Student: How does an antibody grip a surface of β-strands where acidic side chains lie among hydrophobic ones? That is the problem posed by this DUF2262 domain-containing protein.

The target sequence is: MGIFGNLFGSKKLKTTDSDFGEIESFSTRGNDVGWQVNKRFLNCNIEILIAGNKDGISENQKRILLNALNNETEIKSESEKALKEPFENAEIEFVSIEEHFELKGISVGDEGFEMAFQEKEGQNNFFNVHFENNKQVGVSIDG

The starting antibody Fv is: VH: QVQLQQSDAELVKPGASVKISCKASGYNFKKYRIHWVKQKPEQGLEWIGYIIPRIGLAKYNEKFKGKATLTADKSSSTAYMQLNSLTSEDSAVYFCKMDSFYYWGQGTTLTVSS VL: DIVMTQSQKFMSTSLGNRVSVTCKASQNIGSFLAWFQQKPGQSPKTLIYSASNRHSGVPDRFTGSGSGTDFTLTINNVQSEDLAEYFCQQYNGYPRTFGGGTKLEIK

In silico complex, binder last:
Amino acid sequence: MGIFGNLFGSKKLKTTDSDFGEIESFSTRGNDVGWQVNKRFLNCNIEILIAGNKDGISENQKRILLNALNNETEIKSESEKALKEPFENAEIEFVSIEEHFELKGISVGDEGFEMAFQEKEGQNNFFNVHFENNKQVGVSIDG
Amino acid sequence: QVQLQQSDAELVKPGASVKISCKASGYNFKKYRIHWVKQKPEQGLEWIGYIIPRIGLAKYNEKFKGKATLTADKSSSTAYMQLNSLTSEDSAVYFCKMDSFYYWGQGTTLTVSS
Amino acid sequence: DIVMTQSQKFMSTSLGNRVSVTCKASQNIGSFLAWFQQKPGQSPKTLIYSASNRHSGVPDRFTGSGSGTDFTLTINNVQSEDLAEYFCQQYNGYPRTFGGGTKLEIK
């Protein structure tokens, strides 16, 4: 086990999900398993991270994720609302999501999800848009 | 005023476990990731991982997988780091920090006595 | 993992002097670099982000420069309150990694 003497990284778990096919873990902590799915969304190759368990992704988590993936126009519009606010507060022109950001990932839990947008210019920050029921509930900025 | 208030210093025996807390105030706790950083004397700083409090998802430095477990309690606005199977190498100051560059907790000193 | 190297572990100087703390990345990290100051018994404090941008409230005698792999924190007109350890940190990727630190002594 030793933290600095471990010769391997975490062994990846694999399971088959009825909606996403074969999925694999990125993190394992007892019964808590982080699952990863790669997809295209908003014209970007993205990493989807899901806070599940050893049995896979829950039905609720699948509902949240599929509702987002199947409603791309709504999610884009909601993301734009959240992402505009920091620009307006800083008196910086917001042109479009595509001009300012590259979507890097979606992280899914039991109550909603978070979208991570990497800023292309400026301070090189990540903008994380938080969602519940396909509505944005705010943005946080990660440097 | 954003504050991250960490739990008090710990003195523990080898083989034990410890759970360090980081209580947030002054902002919307569930919107920001909480990072954890280890600092040993003469060795500088090491990033342990982060947790996303809204959804409970944690990401770890490979070096700390199996050693650290990160959790968050949204109702109390508190993040936790549990360290297992303690050895003298785990003696350090541990910091929580908000996902921005701006706010660090005051640090929690862990001493693992042989 | 991106290795951040601060080759000088200790530096000593006199009040009013100019000092430069260097930091080298093991691969190109663009401008995704921050500098932190840590005074004895305190948590780290951000000085510089994005390689050259001063954080709010940081005196203008602190300047950051460089890009790619070679970075420098310059402290002009060193003051007694600058007694601290200085760390660089990359945020180009995960894991976040830090330099080993440079302790500045004033005398």

Tutor: It has to cover nonpolar surface without burying charges that lack a partner. All structures and binding changes here come from computational prediction, not laboratory measurement. Numbering runs sequentially along each chain; binder residues are marked VH or VL, and the rest are the target's. Each variant is built on and compared with the best design so far, the reference.

Student: What does VH K31->I do?

Tutor: Predicted affinity rises, and this variant becomes the reference. This CDR-H1 position keeps its backbone hydrogen bonds to H130 and S140, while isoleucine adds packing against both, plus G138 and V139. That patch seems to welcome a nonpolar side chain. Elsewhere, VH K59 gains a salt bridge to E47.

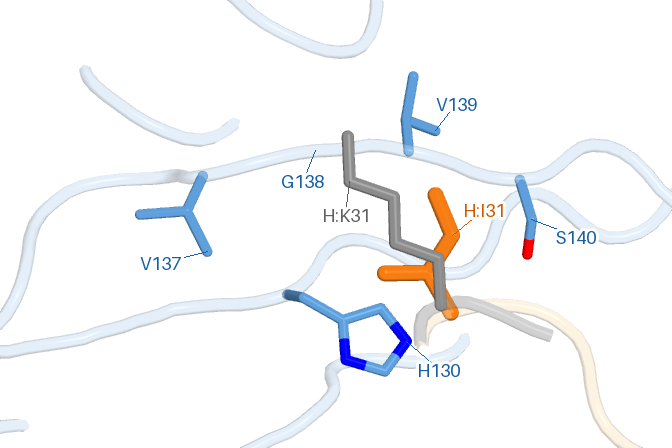
VH K31->I, with the old side chain gray, the new one orange, and target H130 and V137 to S140 blue. In every panel, a dashed line is a polar contact in that particular model; the description keeps to bonds found in a majority of the models.

Student: And VL S50->Q, in CDR-L2?

Tutor: It badly underperforms in silico. Serine rests against the loop residues Q123 and N124, whereas glutamine yields no reliable binding pose. There may be too little room for it.

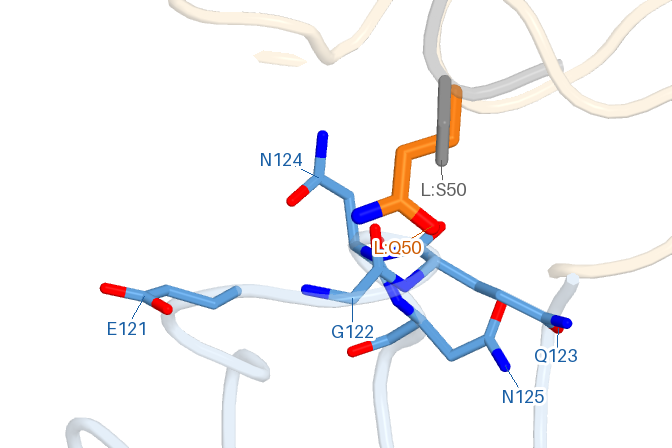
VL S50->Q, overlaid on the reference pose near target E121 to N125.

Student: What about VH F101->S, in CDR-H3?

Tutor: Predicted affinity hardly moves, so phenylalanine stays. The ring only grazes G143 and serine makes no consistent contact, so there is apparently little to lose.

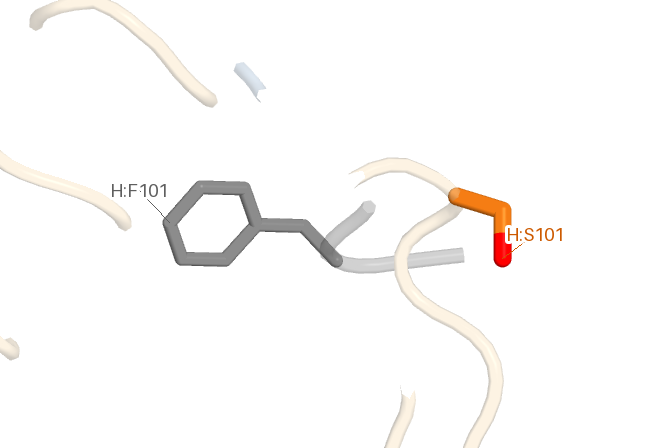
VH F101->S, with the old binder overlaid on the new pose and no target residue close enough to draw.

Student: How does VL S50->L fare?

Tutor: The modelled interface deteriorates sharply, and the binder cannot be placed with confidence. Both a polar and a nonpolar replacement do poorly beside Q123 and N124, which suggests that serine's small size or its hydroxyl matters.

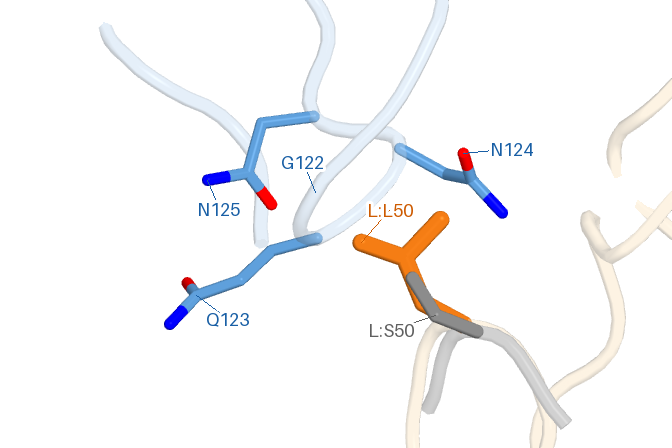
VL S50->L, overlaid on the reference pose near target G122 to N125.

Student: What happens with VH L57->F, in CDR-H2?

Tutor: Predicted affinity falls steeply. Leucine nestles against hydrophobic F26, L49, I50 and A51, but with phenylalanine no dependable pose emerges. The ring suits that chemistry, so its size or shape is the likelier problem.

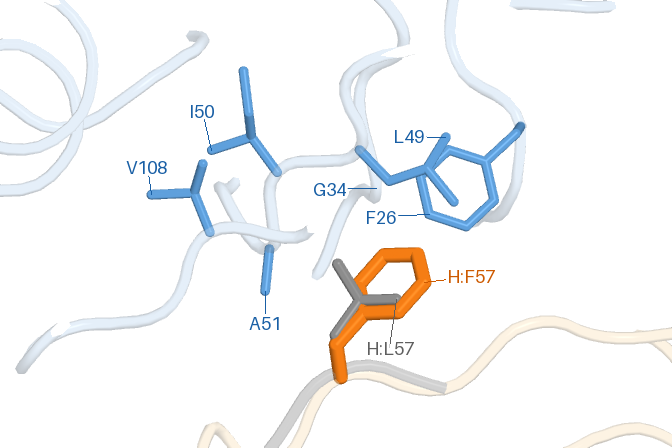
VH L57->F, overlaid on the reference pose by target F26, L49, I50 and A51.

Student: And VH L57->W?

Tutor: It too underperforms heavily in silico, with no trustworthy pose to inspect. Tryptophan is larger still, consistent with limited space where leucine sits.

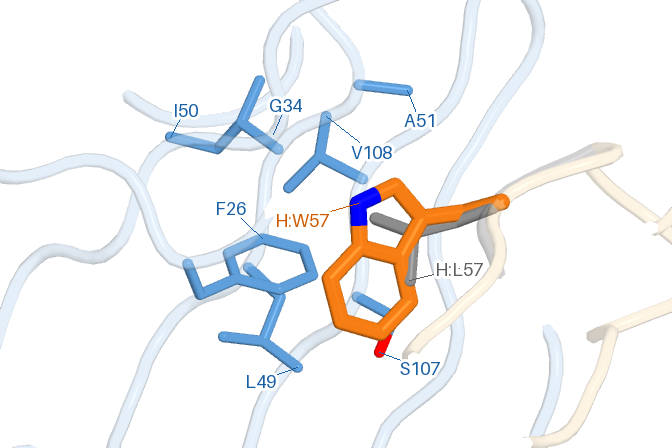
VH L57->W, overlaid on the reference pose by target F26, L49, A51 and V108.

Student: What comes of VH D99->N, in CDR-H3?

Tutor: The modelled interface improves, and the mutation is carried forward. Aspartate holds a negative charge close to D142. Asparagine is similar in shape but neutral, which probably relieves repulsion. It still touches D142, and it also hydrogen-bonds to the backbone of G143.

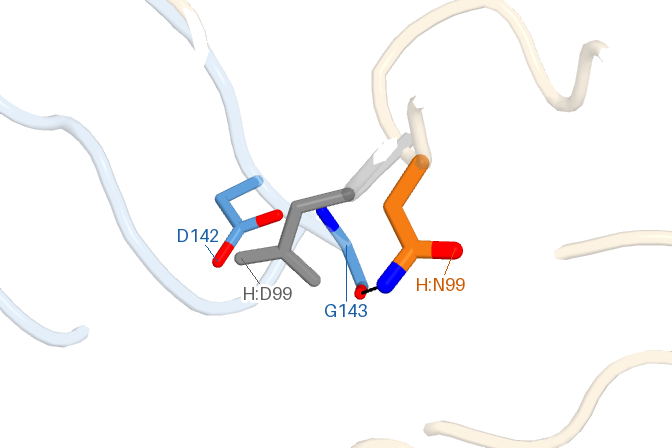
VH D99->N beside target D142 and G143.

Student: What about VH I31->F together with VL F32->Y?

Tutor: The pair outperforms the reference in silico and replaces it. VH F31 keeps the backbone hydrogen bonds and lies against H130, V137 and G138. In CDR-L1, the old phenylalanine touches N124 and N125; tyrosine, with its added hydroxyl, stays against N124 and hydrogen-bonds to Q118 and the E119 backbone. Some contacts go, including the salt bridge from VH R54 to E132 and the hydrogen bond from VH N99 to G143. Because the mutations arrive together, neither can be given the credit.

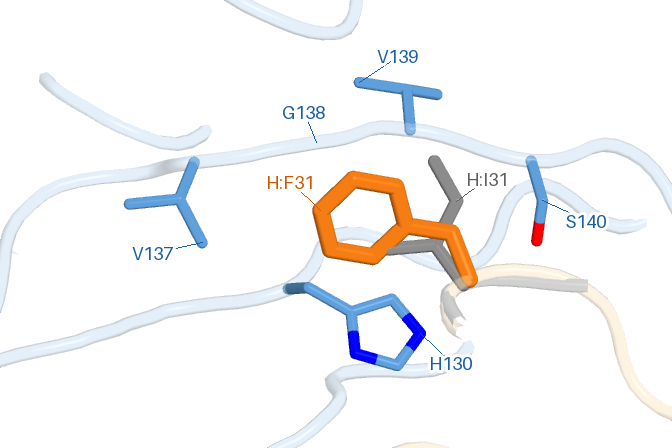
VH I31->F beside target H130 and V137 to S140.

Student: How does VH I52->H, in CDR-H2, compare?

Tutor: Predicted affinity falls a long way. Isoleucine leans on E114, and histidine even adds a hydrogen bond to it. However, hydrogen bonds from VH F31 to H130 and from VH H35 to D142 disappear, so accommodating histidine may unsettle its neighbours.

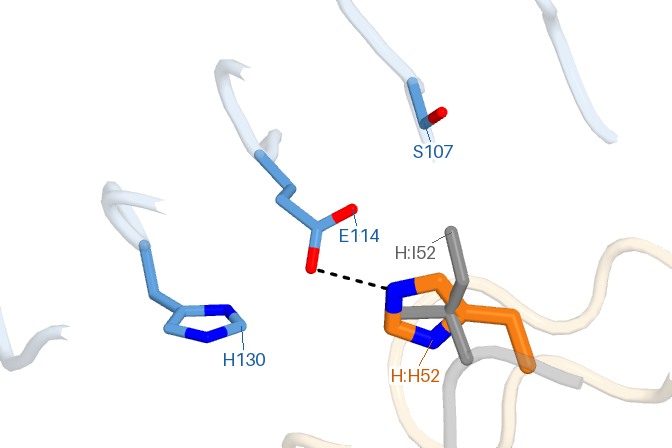
VH I52->H among target S107, E114 and H130.

Student: And VH F31->K?

Tutor: Restoring the starting residue makes the modelled interface deteriorate greatly. Lysine keeps the backbone hydrogen bonds and adds one to the V139 backbone, but loses the packing against H130, V137 and G138. Nonpolar coverage again appears to be what counts here.

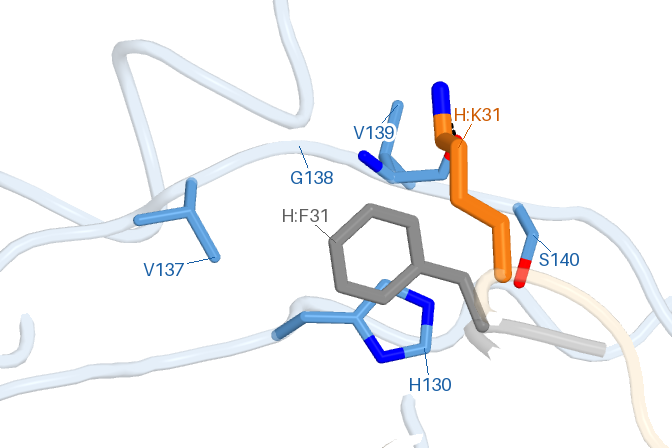
VH F31->K beside target H130 and V137 to S140.

Student: What does VH I55->L do in CDR-H2?

Tutor: It is about level in silico, and the reference stands. Leucine keeps S107 and F113 while trading V108 and E114 for G109. This spot seems to accept either branching pattern.

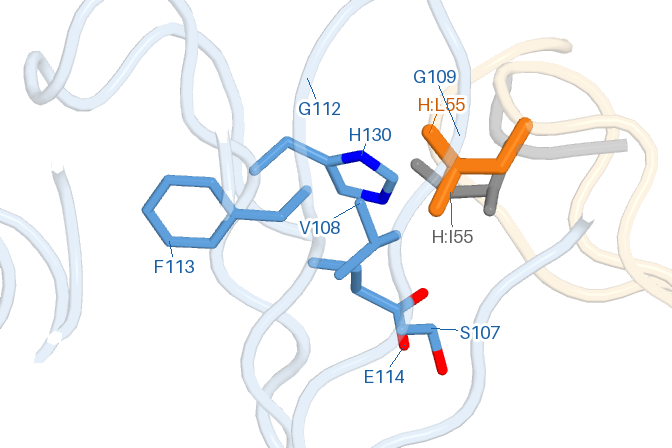
VH I55->L near target S107, V108, G109, F113 and E114.

Student: What about VH L57->V?

Tutor: Predicted affinity is essentially unchanged, so leucine remains. Valine gives up F26 and I50, holds L49 and A51, and picks up S107. A smaller aliphatic residue is tolerated where aromatics are not, which supports the idea of a size limit.

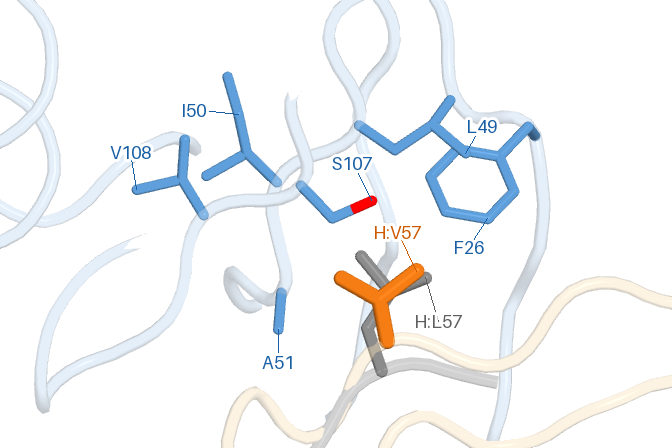
VH L57->V near target F26, L49, I50, A51 and S107.

Student: How does VL R96->Y, in CDR-L3, turn out?

Tutor: It underperforms by a wide margin in silico. Arginine hydrogen-bonds to the backbone of G143, whereas tyrosine merely brushes F126. G143 ends the chain shown and follows acidic D142, so a positively charged donor plausibly suits this corner.

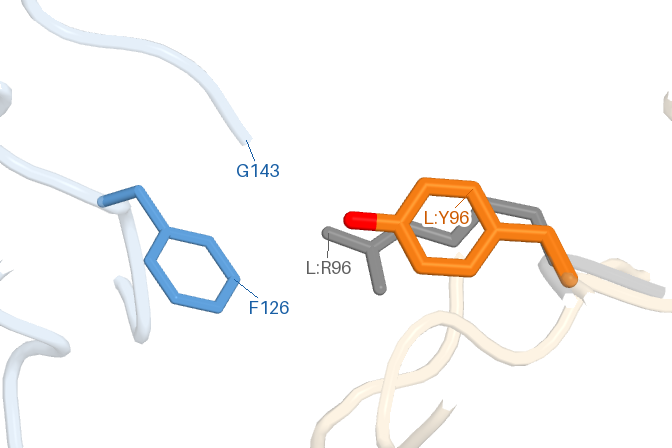
VL R96->Y near target F126 and G143.

Student: And VH I52->L?

Tutor: The modelled interface deteriorates markedly. Leucine only skims E114 and H130, while VH R33 and VH H35 lose contacts with D142, just as they do in the histidine variant. Isoleucine's β-branched shape may help hold that arrangement together.

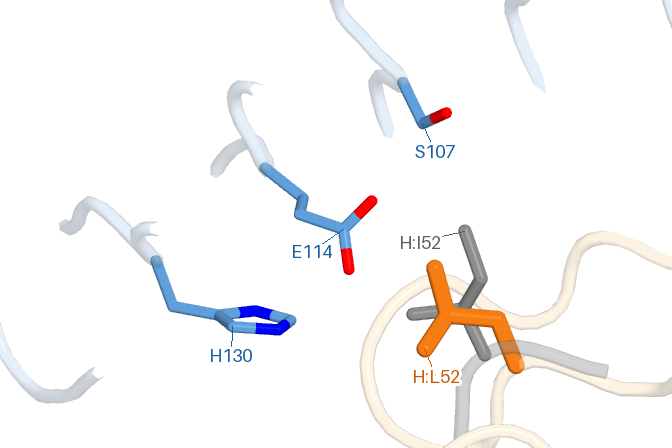
VH I52->L among target S107, E114 and H130.

Student: What is the effect of VH R33->K, in CDR-H1?

Tutor: There is a large fall in predicted affinity. Lysine preserves the salt bridge to E114 but loses arginine's contact with D142. The hydrogen bond from VH H35 to D142 and the salt bridge from VH K59 to E47 also go. Charge alone seems insufficient; arginine's broad guanidinium group may be needed to span both acids.

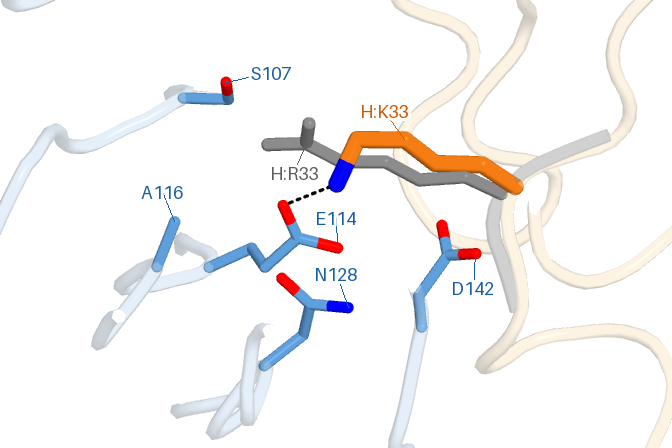
VH R33->K near target E114, A116, N128 and D142.

Student: What about VH K30->N, in the same loop?

Tutor: The modelled interface is much the same, and the mutation is not kept. Either residue makes only glancing contact with H130, suggesting a peripheral position.

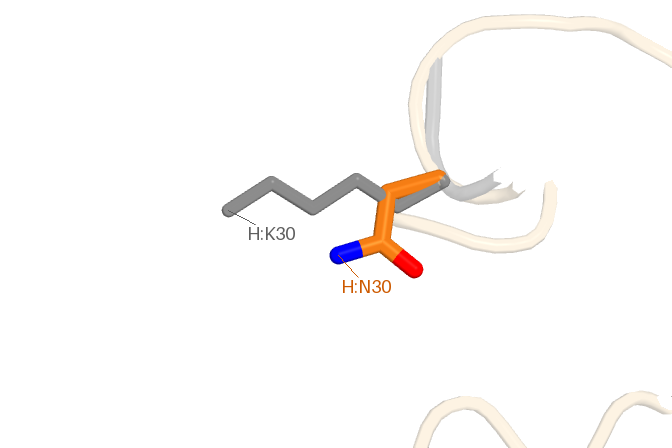
VH K30->N, with no target residue close enough to draw.

Student: Which design comes out best overall?

Tutor: The one carrying VH K31->F, VH D99->N and VL F32->Y. It far outperforms the start in silico, and its interface is predicted with confidence.

Its sequence is: VH: QVQLQQSDAELVKPGASVKISCKASGYNFKFYRIHWVKQKPEQGLEWIGYIIPRIGLAKYNEKFKGKATLTADKSSSTAYMQLNSLTSEDSAVYFCKMNSFYYWGQGTTLTVSS VL: DIVMTQSQKFMSTSLGNRVSVTCKASQNIGSYLAWFQQKPGQSPKTLIYSASNRHSGVPDRFTGSGSGTDFTLTINNVQSEDLAEYFCQQYNGYPRTFGGGTKLEIK

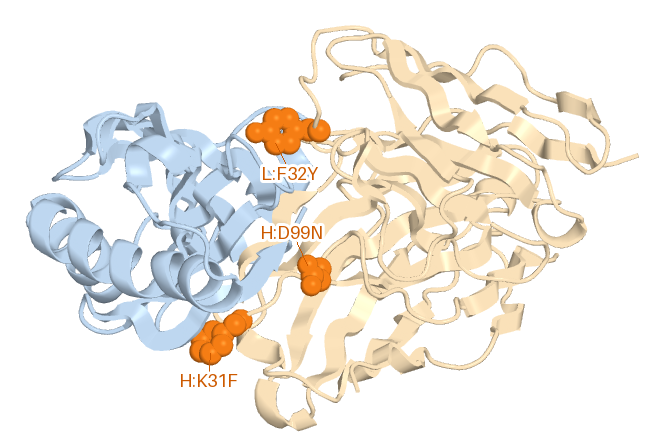
The whole final complex, with the target pale blue, the binder pale orange and side chains that differ from the start as orange spheres.

Student: So what does this target want from a binder?

Tutor: The predictions favor nonpolar side chains fitted to the strands: a hydrophobe at VH 31 over H130 and G138, isoleucine at VH 52, isoleucine or leucine at VH 55, and leucine or valine at VH 57 against L49 and A51. Around E114, D142 and G143, they favor arginine at VH 33 and VL 96, and neutral asparagine at VH 99. Beside N124 they favor serine at VL 50, with tyrosine at VL 32 supported only as part of a pair.

They disfavor lysine at VH 31, an acid next to D142, aromatics at VH 57, tyrosine at VL 96 and bulkier residues at VL 50. At VH 33 and VH 52, even conservative swaps are predicted to be costly, so shape appears to matter as well as chemical class.